Side-chain changes in an antibody Fv against a Halobacteriales CSD protein

The target is a cold-shock domain (CSD) containing protein from Halobacteriales, possibly just one domain of it. The site spans a short helix and the neighbouring strands and loops.

Target sequence: MNHESLTKGTVSHVNAASQSGFIETEATAKDVLFLPNAVRDHLPELGEEVTFEMVETRTGPRAAKLSRT

Starting Fv: VH: EVQLLESGGGLVQPGGSLRLSCAASGFTVDDYTMSWVRQAPGKGLEWVSSIWEDDDKTYYADSVKGRFTISRDNSKNTLYLQMNSLRAEDTAVYYCARSDYTDDMFYFGMDVWGQGTTVTVSS VL: QAVLTQPASLSASPGASASLTCTLRSGFNVGSYLIYWYQQKPGSPPQYLLRYYSDSDKQQGSGVPSRFSGSKDASANAGILLISGLQSEDEADYYCMILQFAYYVFGGGTKLTVL

Here is the predicted structure of the unmutated complex.
């Protein structure tokens, strides 16, 4: 994995039913959405520190490939 | 009105190839997670493949991995399934399905289905 | 890997109730999953019925009668589809489904016969 492309943040919201949520990061003004396909081995918890790949989508940046720090 | 229409099914010999198409109307195919689900004669539903709206990542059932390729063409608003190295156990009705609900929550259940296209793999 | 198990068939009388179970494999907790339900009649594609996570997070599909409802039985590690006031048109195959991260998992389906 290329660490130069990774972003760090803190999980600010988790919806367990939809396996989605948001990550707060200094890299963006607004929290970054993650969807179920970004999760690898566990759904992260509120307040958990994560690394992720920032992906540009039609509706804005998304977090992909979430990993524990 | 939201609709999905599959085509491209037919009779093919083992080892052969087919490309299935799923034409979408009433929505933009890029804005949704799209899937292929198949059903062998007299059997249950089996998820085959999905392409995700957020990053165009593709995912496959183990039974088709390396042989099938899901893709979409935004200019034609169409989802595809390229099926190579076909086997008898690939014989099924193939459905395309749309996932996503836009009511402030992301729920990835398959809410719209096409009518299906039949693939028969036989010598 | 998650697996959903459904009984192959179930019979019930008109006007009665049918309880269709969808059991999640040991090692996975049904309480952690949104359970989706689909109905399929012969010669037709599946149709979305409803989803159930909890009593405060559930949804009925458009045009689906209220006599269809979802629940969970934690002791059996199962999702439940309840159909009350059974009618002859409820005779169909019923599938449960979950999303496990990027992967969709269907149950084997239950053929419901209304006699």

HC and LC mark the binder's heavy and light chains, and residues without a chain label belong to the target. Numbering is sequential along each chain. The site has P36 and N37 in the helix, nonpolar L33 and L35 beside them, one stretch from A16 to S20, another from V39 to L43, and a basic region around R58 and R62.

All structures and outcomes here are computed, with no assay behind them. Each mutant is made from and compared with the reference, meaning the best design so far.

1. The first mutant pairs HC E53→Y in CDR-H2 with LC L99→F in CDR-L3. The glutamate only grazes L35, while the leucine rests on P36 and hydrogen-bonds to Q19 through its backbone. The prediction is that the pair leaves binding about unchanged, so neither is kept. The tyrosine packs against L35 and the phenylalanine repeats the leucine's contacts. HC D54 gains T57, but HC Y59 loses its bond to the N37 backbone, so gains and losses may cancel.

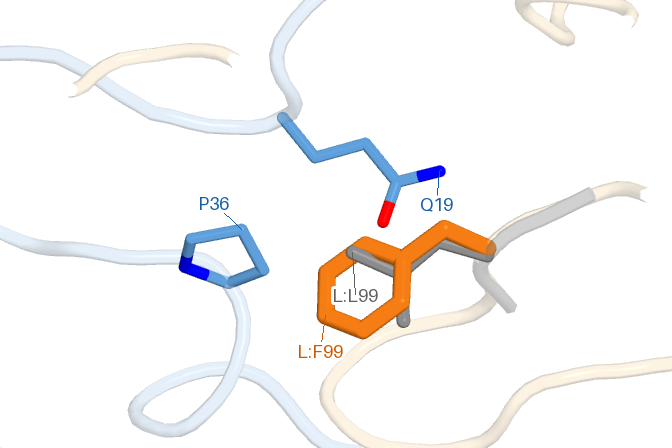
LC L99→F beside Q19 and P36, with the old side chain gray, the new one orange and target residues blue. Each close-up shows one of several predicted models, with close polar atoms joined by dashes; the text follows the consensus of the predictions, so the two can differ.

2. Let's talk about HC D30→E in CDR-H1, where the aspartate lies against R58 and forms a salt bridge with it. Predicted binding hardly moves, and the reference stays. Glutamate keeps both contacts and adds a backbone hydrogen bond to R58, while HC Y107 leaves S18. Either acid seems able to reach this arginine.

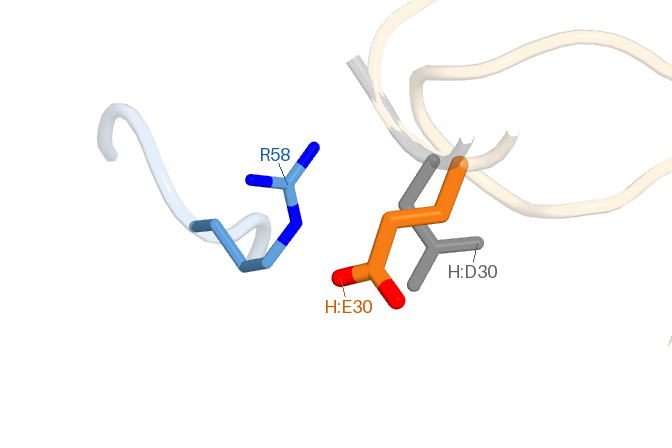
HC D30→E beside R58.

3. HC Y59→F removes the hydroxyl from a CDR-H2 tyrosine that leans on N37 and hydrogen-bonds to its backbone. The change sharply decreases predicted affinity and is dropped. The mutant cannot be placed reliably on the target. Since the ring remains, the lost hydrogen bond is the likely cause.

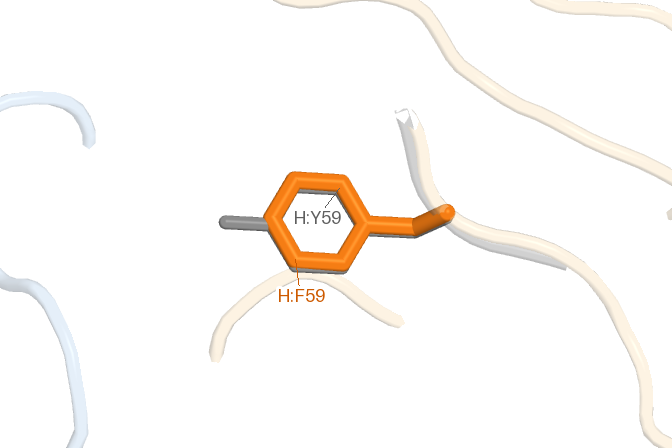
HC Y59→F, with the old binder laid onto the new pose and no target residue drawn.

4. LC Y53→F makes the same swap in CDR-L2, where the tyrosine covers A16 and A17. If it were made, binding would be expected to stay much the same, so the reference stands. Phenylalanine covers both alanines too, suggesting that this hydroxyl is dispensable.

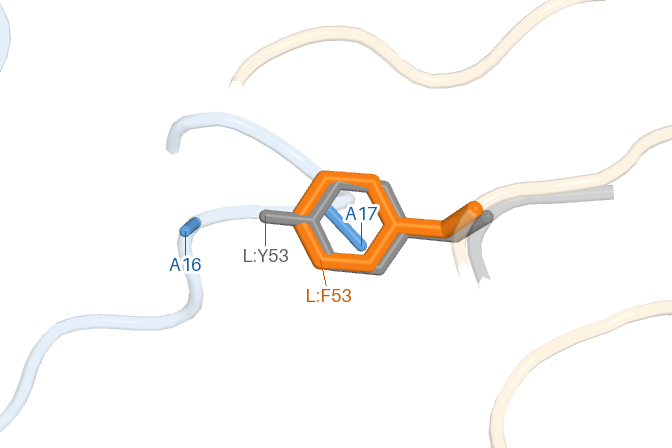
LC Y53→F beside A16 and A17.

5. HC Y59→K comes with LC F101→L. The tyrosine holds N37, and the CDR-L3 phenylalanine lies across V39, D41 and H42, with a backbone hydrogen bond to Q19. The computed binding outlook is negative, and both are dropped. No dependable pose emerges. Each change removes an aromatic contact, but their effects can't be separated.

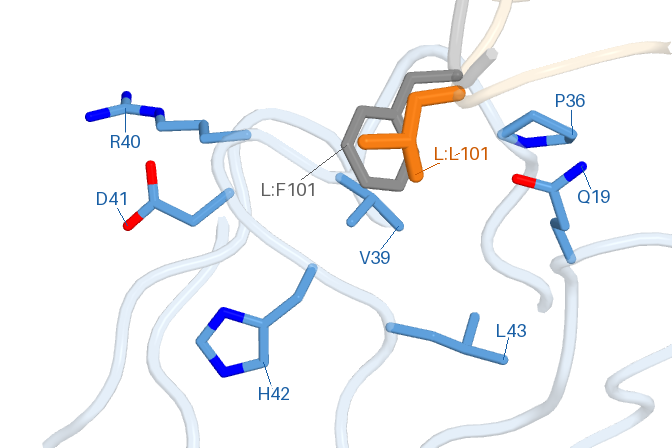
LC F101→L among Q19, P36 and the V39 to L43 stretch.

6. HC W52→T puts a small polar residue in place of the CDR-H2 tryptophan resting on P36 and N37. The prediction is that it greatly weakens binding, so the tryptophan stays. The new contacts are uncertain, but threonine probably can't replace the broad face that an indole offers proline.

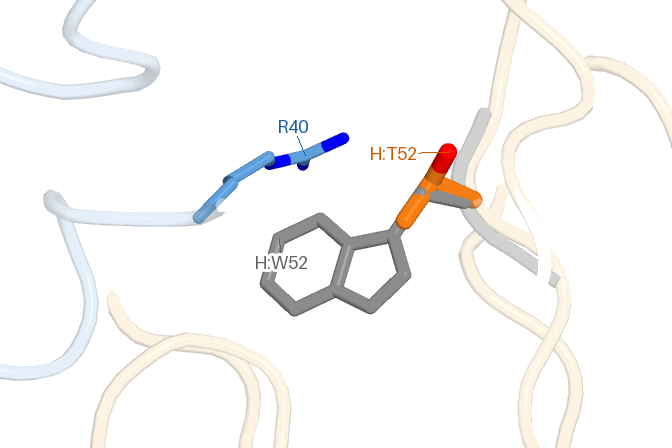
HC W52→T near R40, with the old binder laid onto the new pose.

7. Now take HC M105→I in CDR-H3, where methionine packs against N15. It makes little difference to modelled binding and isn't kept. Isoleucine just brushes N15 and S18. HC F106 trades L33 for P36, HC F108 loses L35, and HC D30 loses its salt bridge to R58. The contacts don't explain why these losses cost so little.

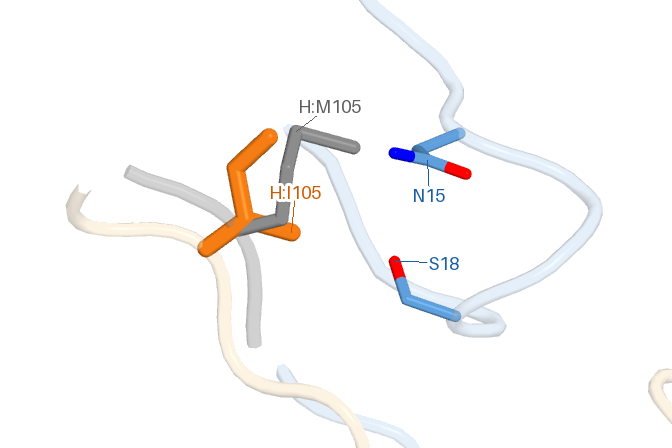
HC M105→I beside N15 and S18.

8. LC Y53→L replaces the ring over A16 and A17 with a branched aliphatic group. This change decreases predicted affinity by a wide margin and is discarded. There is no trustworthy pose to inspect. Given that phenylalanine is tolerated, the alanines seem to need a flat ring more than hydrophobicity alone.

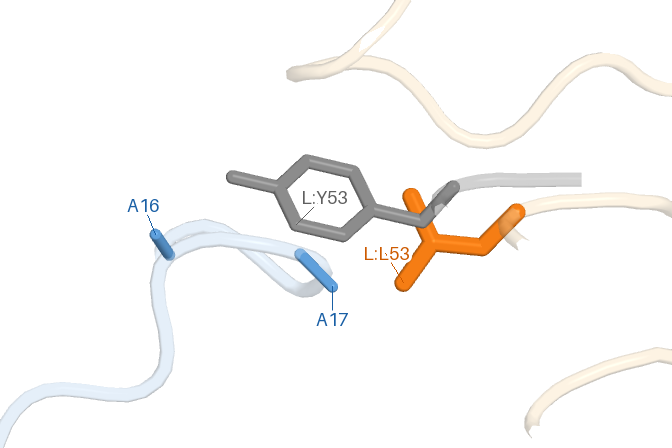
LC Y53→L beside A16 and A17.

9. HC W52→Y puts a smaller aromatic where tryptophan meets P36 and N37. If it were made, binding would be expected to suffer, though less than with threonine, and the reference holds. The pose is again unreliable. A single ring may supply only part of the indole's packing surface.

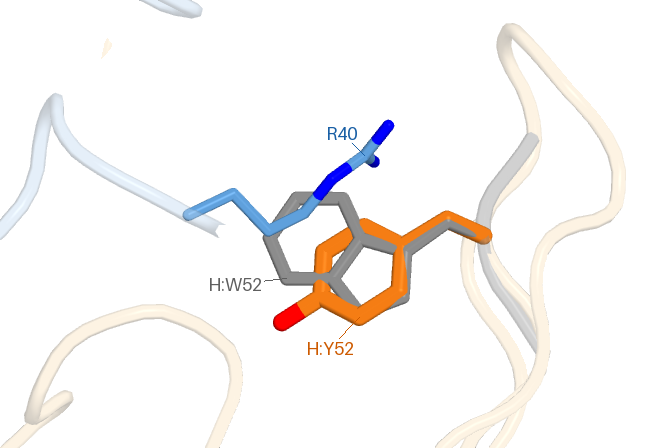
HC W52→Y near R40, with the old binder laid onto the new pose.

10. HC D54→H is paired with LC Y53→D. The CDR-H2 aspartate touches L35 and R62 and hydrogen-bonds to N37, while the tyrosine covers A16 and A17. The predicted binding outlook is strongly negative, and neither is kept. The complex is too uncertain to read. Losing the LC ring could be enough, judging by mutant 8, so the histidine's own effect is unknown.

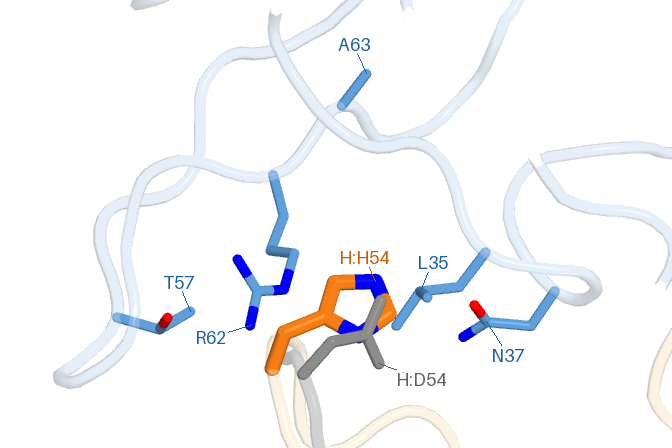
HC D54→H among L35, N37, T57, R62 and A63.

11. HC Y59→S offers a hydroxyl on a much shorter side chain, where tyrosine packs against N37 and bonds to its backbone. The prediction is much weaker binding, so it is dropped. No pose is well defined. Serine presumably can't reach as far, and it has no ring to pack with.

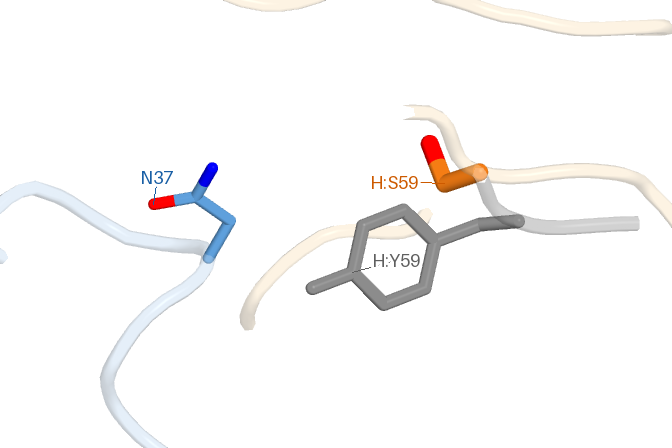
HC Y59→S beside N37.

12. Let's talk about LC A102→Q in CDR-L3, where alanine sits against N37. It helps predicted binding, and this mutant becomes the reference. Glutamine also packs against N37, with no new partner. A longer polar side chain may suit the asparagine better, but the contacts don't establish why.

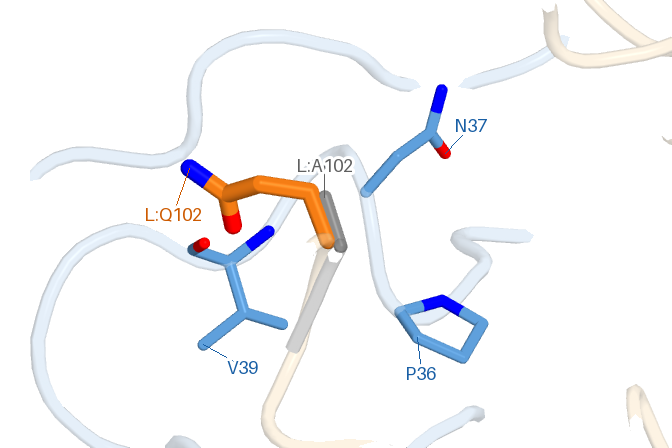
LC A102→Q beside P36, N37 and V39.

13. HC E53→D and HC D54→Q alter neighbours in CDR-H2. In the new reference, the glutamate grazes L35 and the aspartate touches L35, T57 and R62. Together the changes increase predicted affinity, and both join LC A102→Q in the reference. HC D53 makes a salt bridge and a backbone hydrogen bond with R62. HC Q54 packs against T57 and R58, hydrogen-bonding to T57, T59 and the backbone of R58 and T59. HC W52 also gains L35, and HC K57 forms a salt bridge with the target's own E53. The acid seems well placed for the arginine and the amide for the loop, though neither can be credited alone.

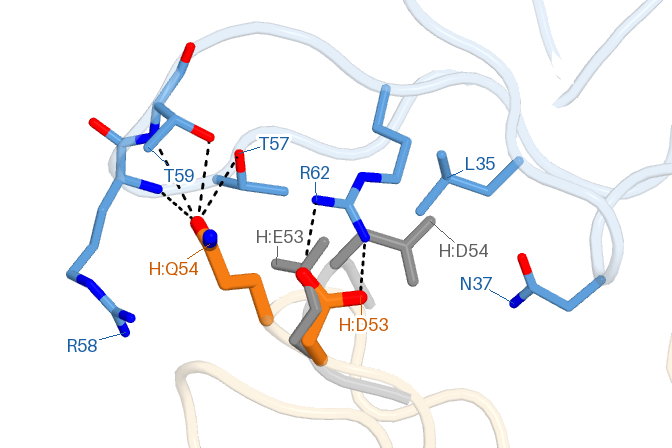
HC E53→D and HC D54→Q among L35, N37, T57, R58, T59 and R62.

14. HC Y59→P replaces a tyrosine that now hydrogen-bonds to both the side chain and backbone of N37, besides packing against it. If it were made, binding would be expected to suffer badly, so the reference stays. The resulting pose is doubtful. Proline can't make those bonds and may also distort the local backbone.

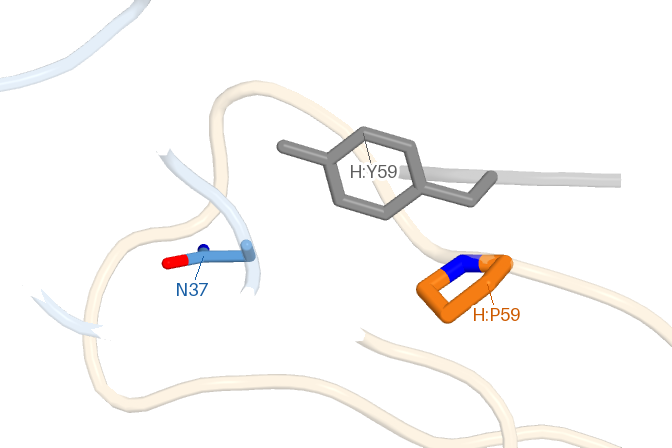
HC Y59→P beside N37.

15. HC F106→Y adds a hydroxyl to the CDR-H3 ring lying on L33 and L35. The computed binding outlook is neutral, and the change isn't kept. Tyrosine meets the same leucines, so the ring probably does the work.

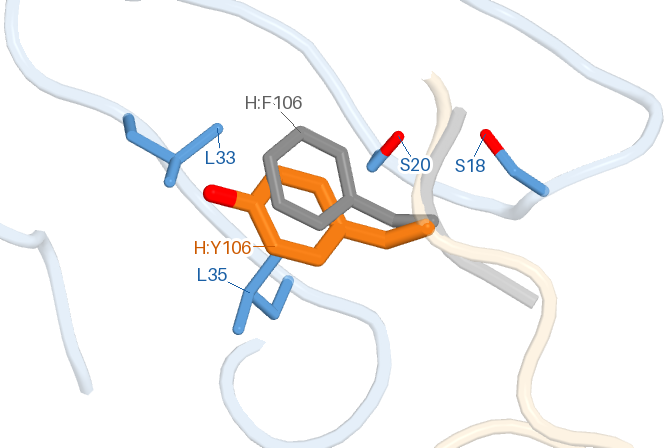
HC F106→Y among S18, S20, L33 and L35.

16. HC K57→M removes the charge from a CDR-H2 lysine that forms a salt bridge with target E53. The prediction is that it strengthens binding, and it is carried forward. Methionine only skims N37, V55, A64 and K65. HC D55 gains a salt bridge with R62 and LC F101 reaches L43, while HC Q54 loses its bonds to T59. The lysine lies near K65 in the starting design, so removing a positive charge beside this basic region may outweigh the lost bridge.

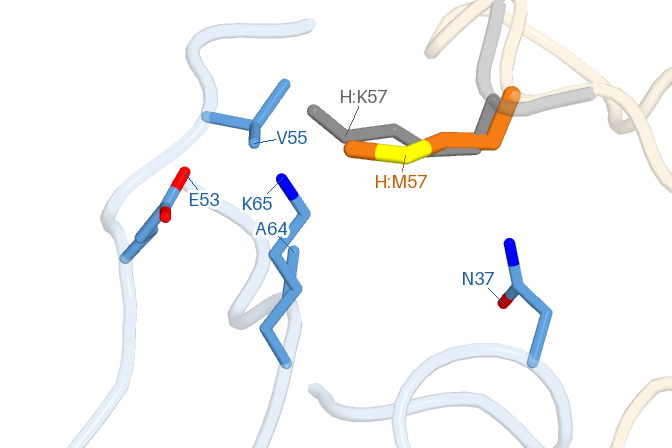
HC K57→M among target N37, E53, V55, A64 and K65.

The best design is mutant 16, carrying HC E53→D, HC D54→Q, HC K57→M and LC A102→Q. Its predicted binding is far better than the starting design's, and its interface is modelled with confidence.

Final Fv: VH: EVQLLESGGGLVQPGGSLRLSCAASGFTVDDYTMSWVRQAPGKGLEWVSSIWDQDDMTYYADSVKGRFTISRDNSKNTLYLQMNSLRAEDTAVYYCARSDYTDDMFYFGMDVWGQGTTVTVSS VL: QAVLTQPASLSASPGASASLTCTLRSGFNVGSYLIYWYQQKPGSPPQYLLRYYSDSDKQQGSGVPSRFSGSKDASANAGILLISGLQSEDEADYYCMILQFQYYVFGGGTKLTVL

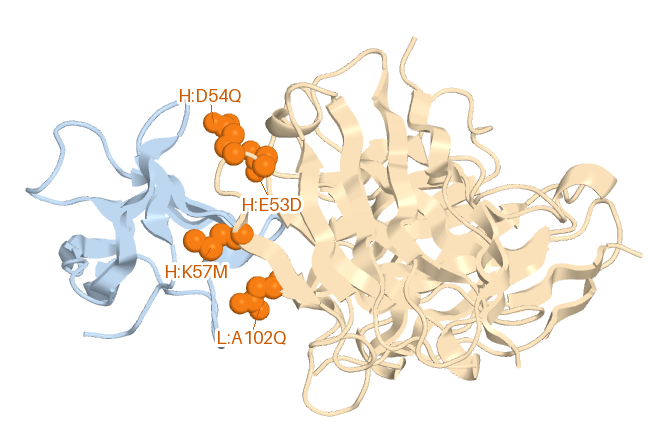
The final complex, with the target pale blue, the binder pale orange and side chains that differ from the start as orange spheres.

So what does this target want? The predictions favor tyrosine at HC 59 to hydrogen-bond with N37, tryptophan at HC 52 over L35, P36 and N37, and tyrosine or phenylalanine at LC 53 against A17. Glutamine is preferred to alanine at LC 102. Rings at HC 106 and HC 108 cover the nonpolar patch around L35, and LC F101 covers V39 to L43, though the need for those rings isn't tested in isolation.

Toward R58 and R62, the predictions favor a largely acidic surface: either acid at HC 30, aspartate at HC 53 together with glutamine at HC 54, and neutral methionine over lysine at HC 57. HC D31 and HC D55 supply further salt bridges. The changes to avoid are replacing HC Y59, even with phenylalanine, shrinking HC W52, and taking the ring away from LC 53.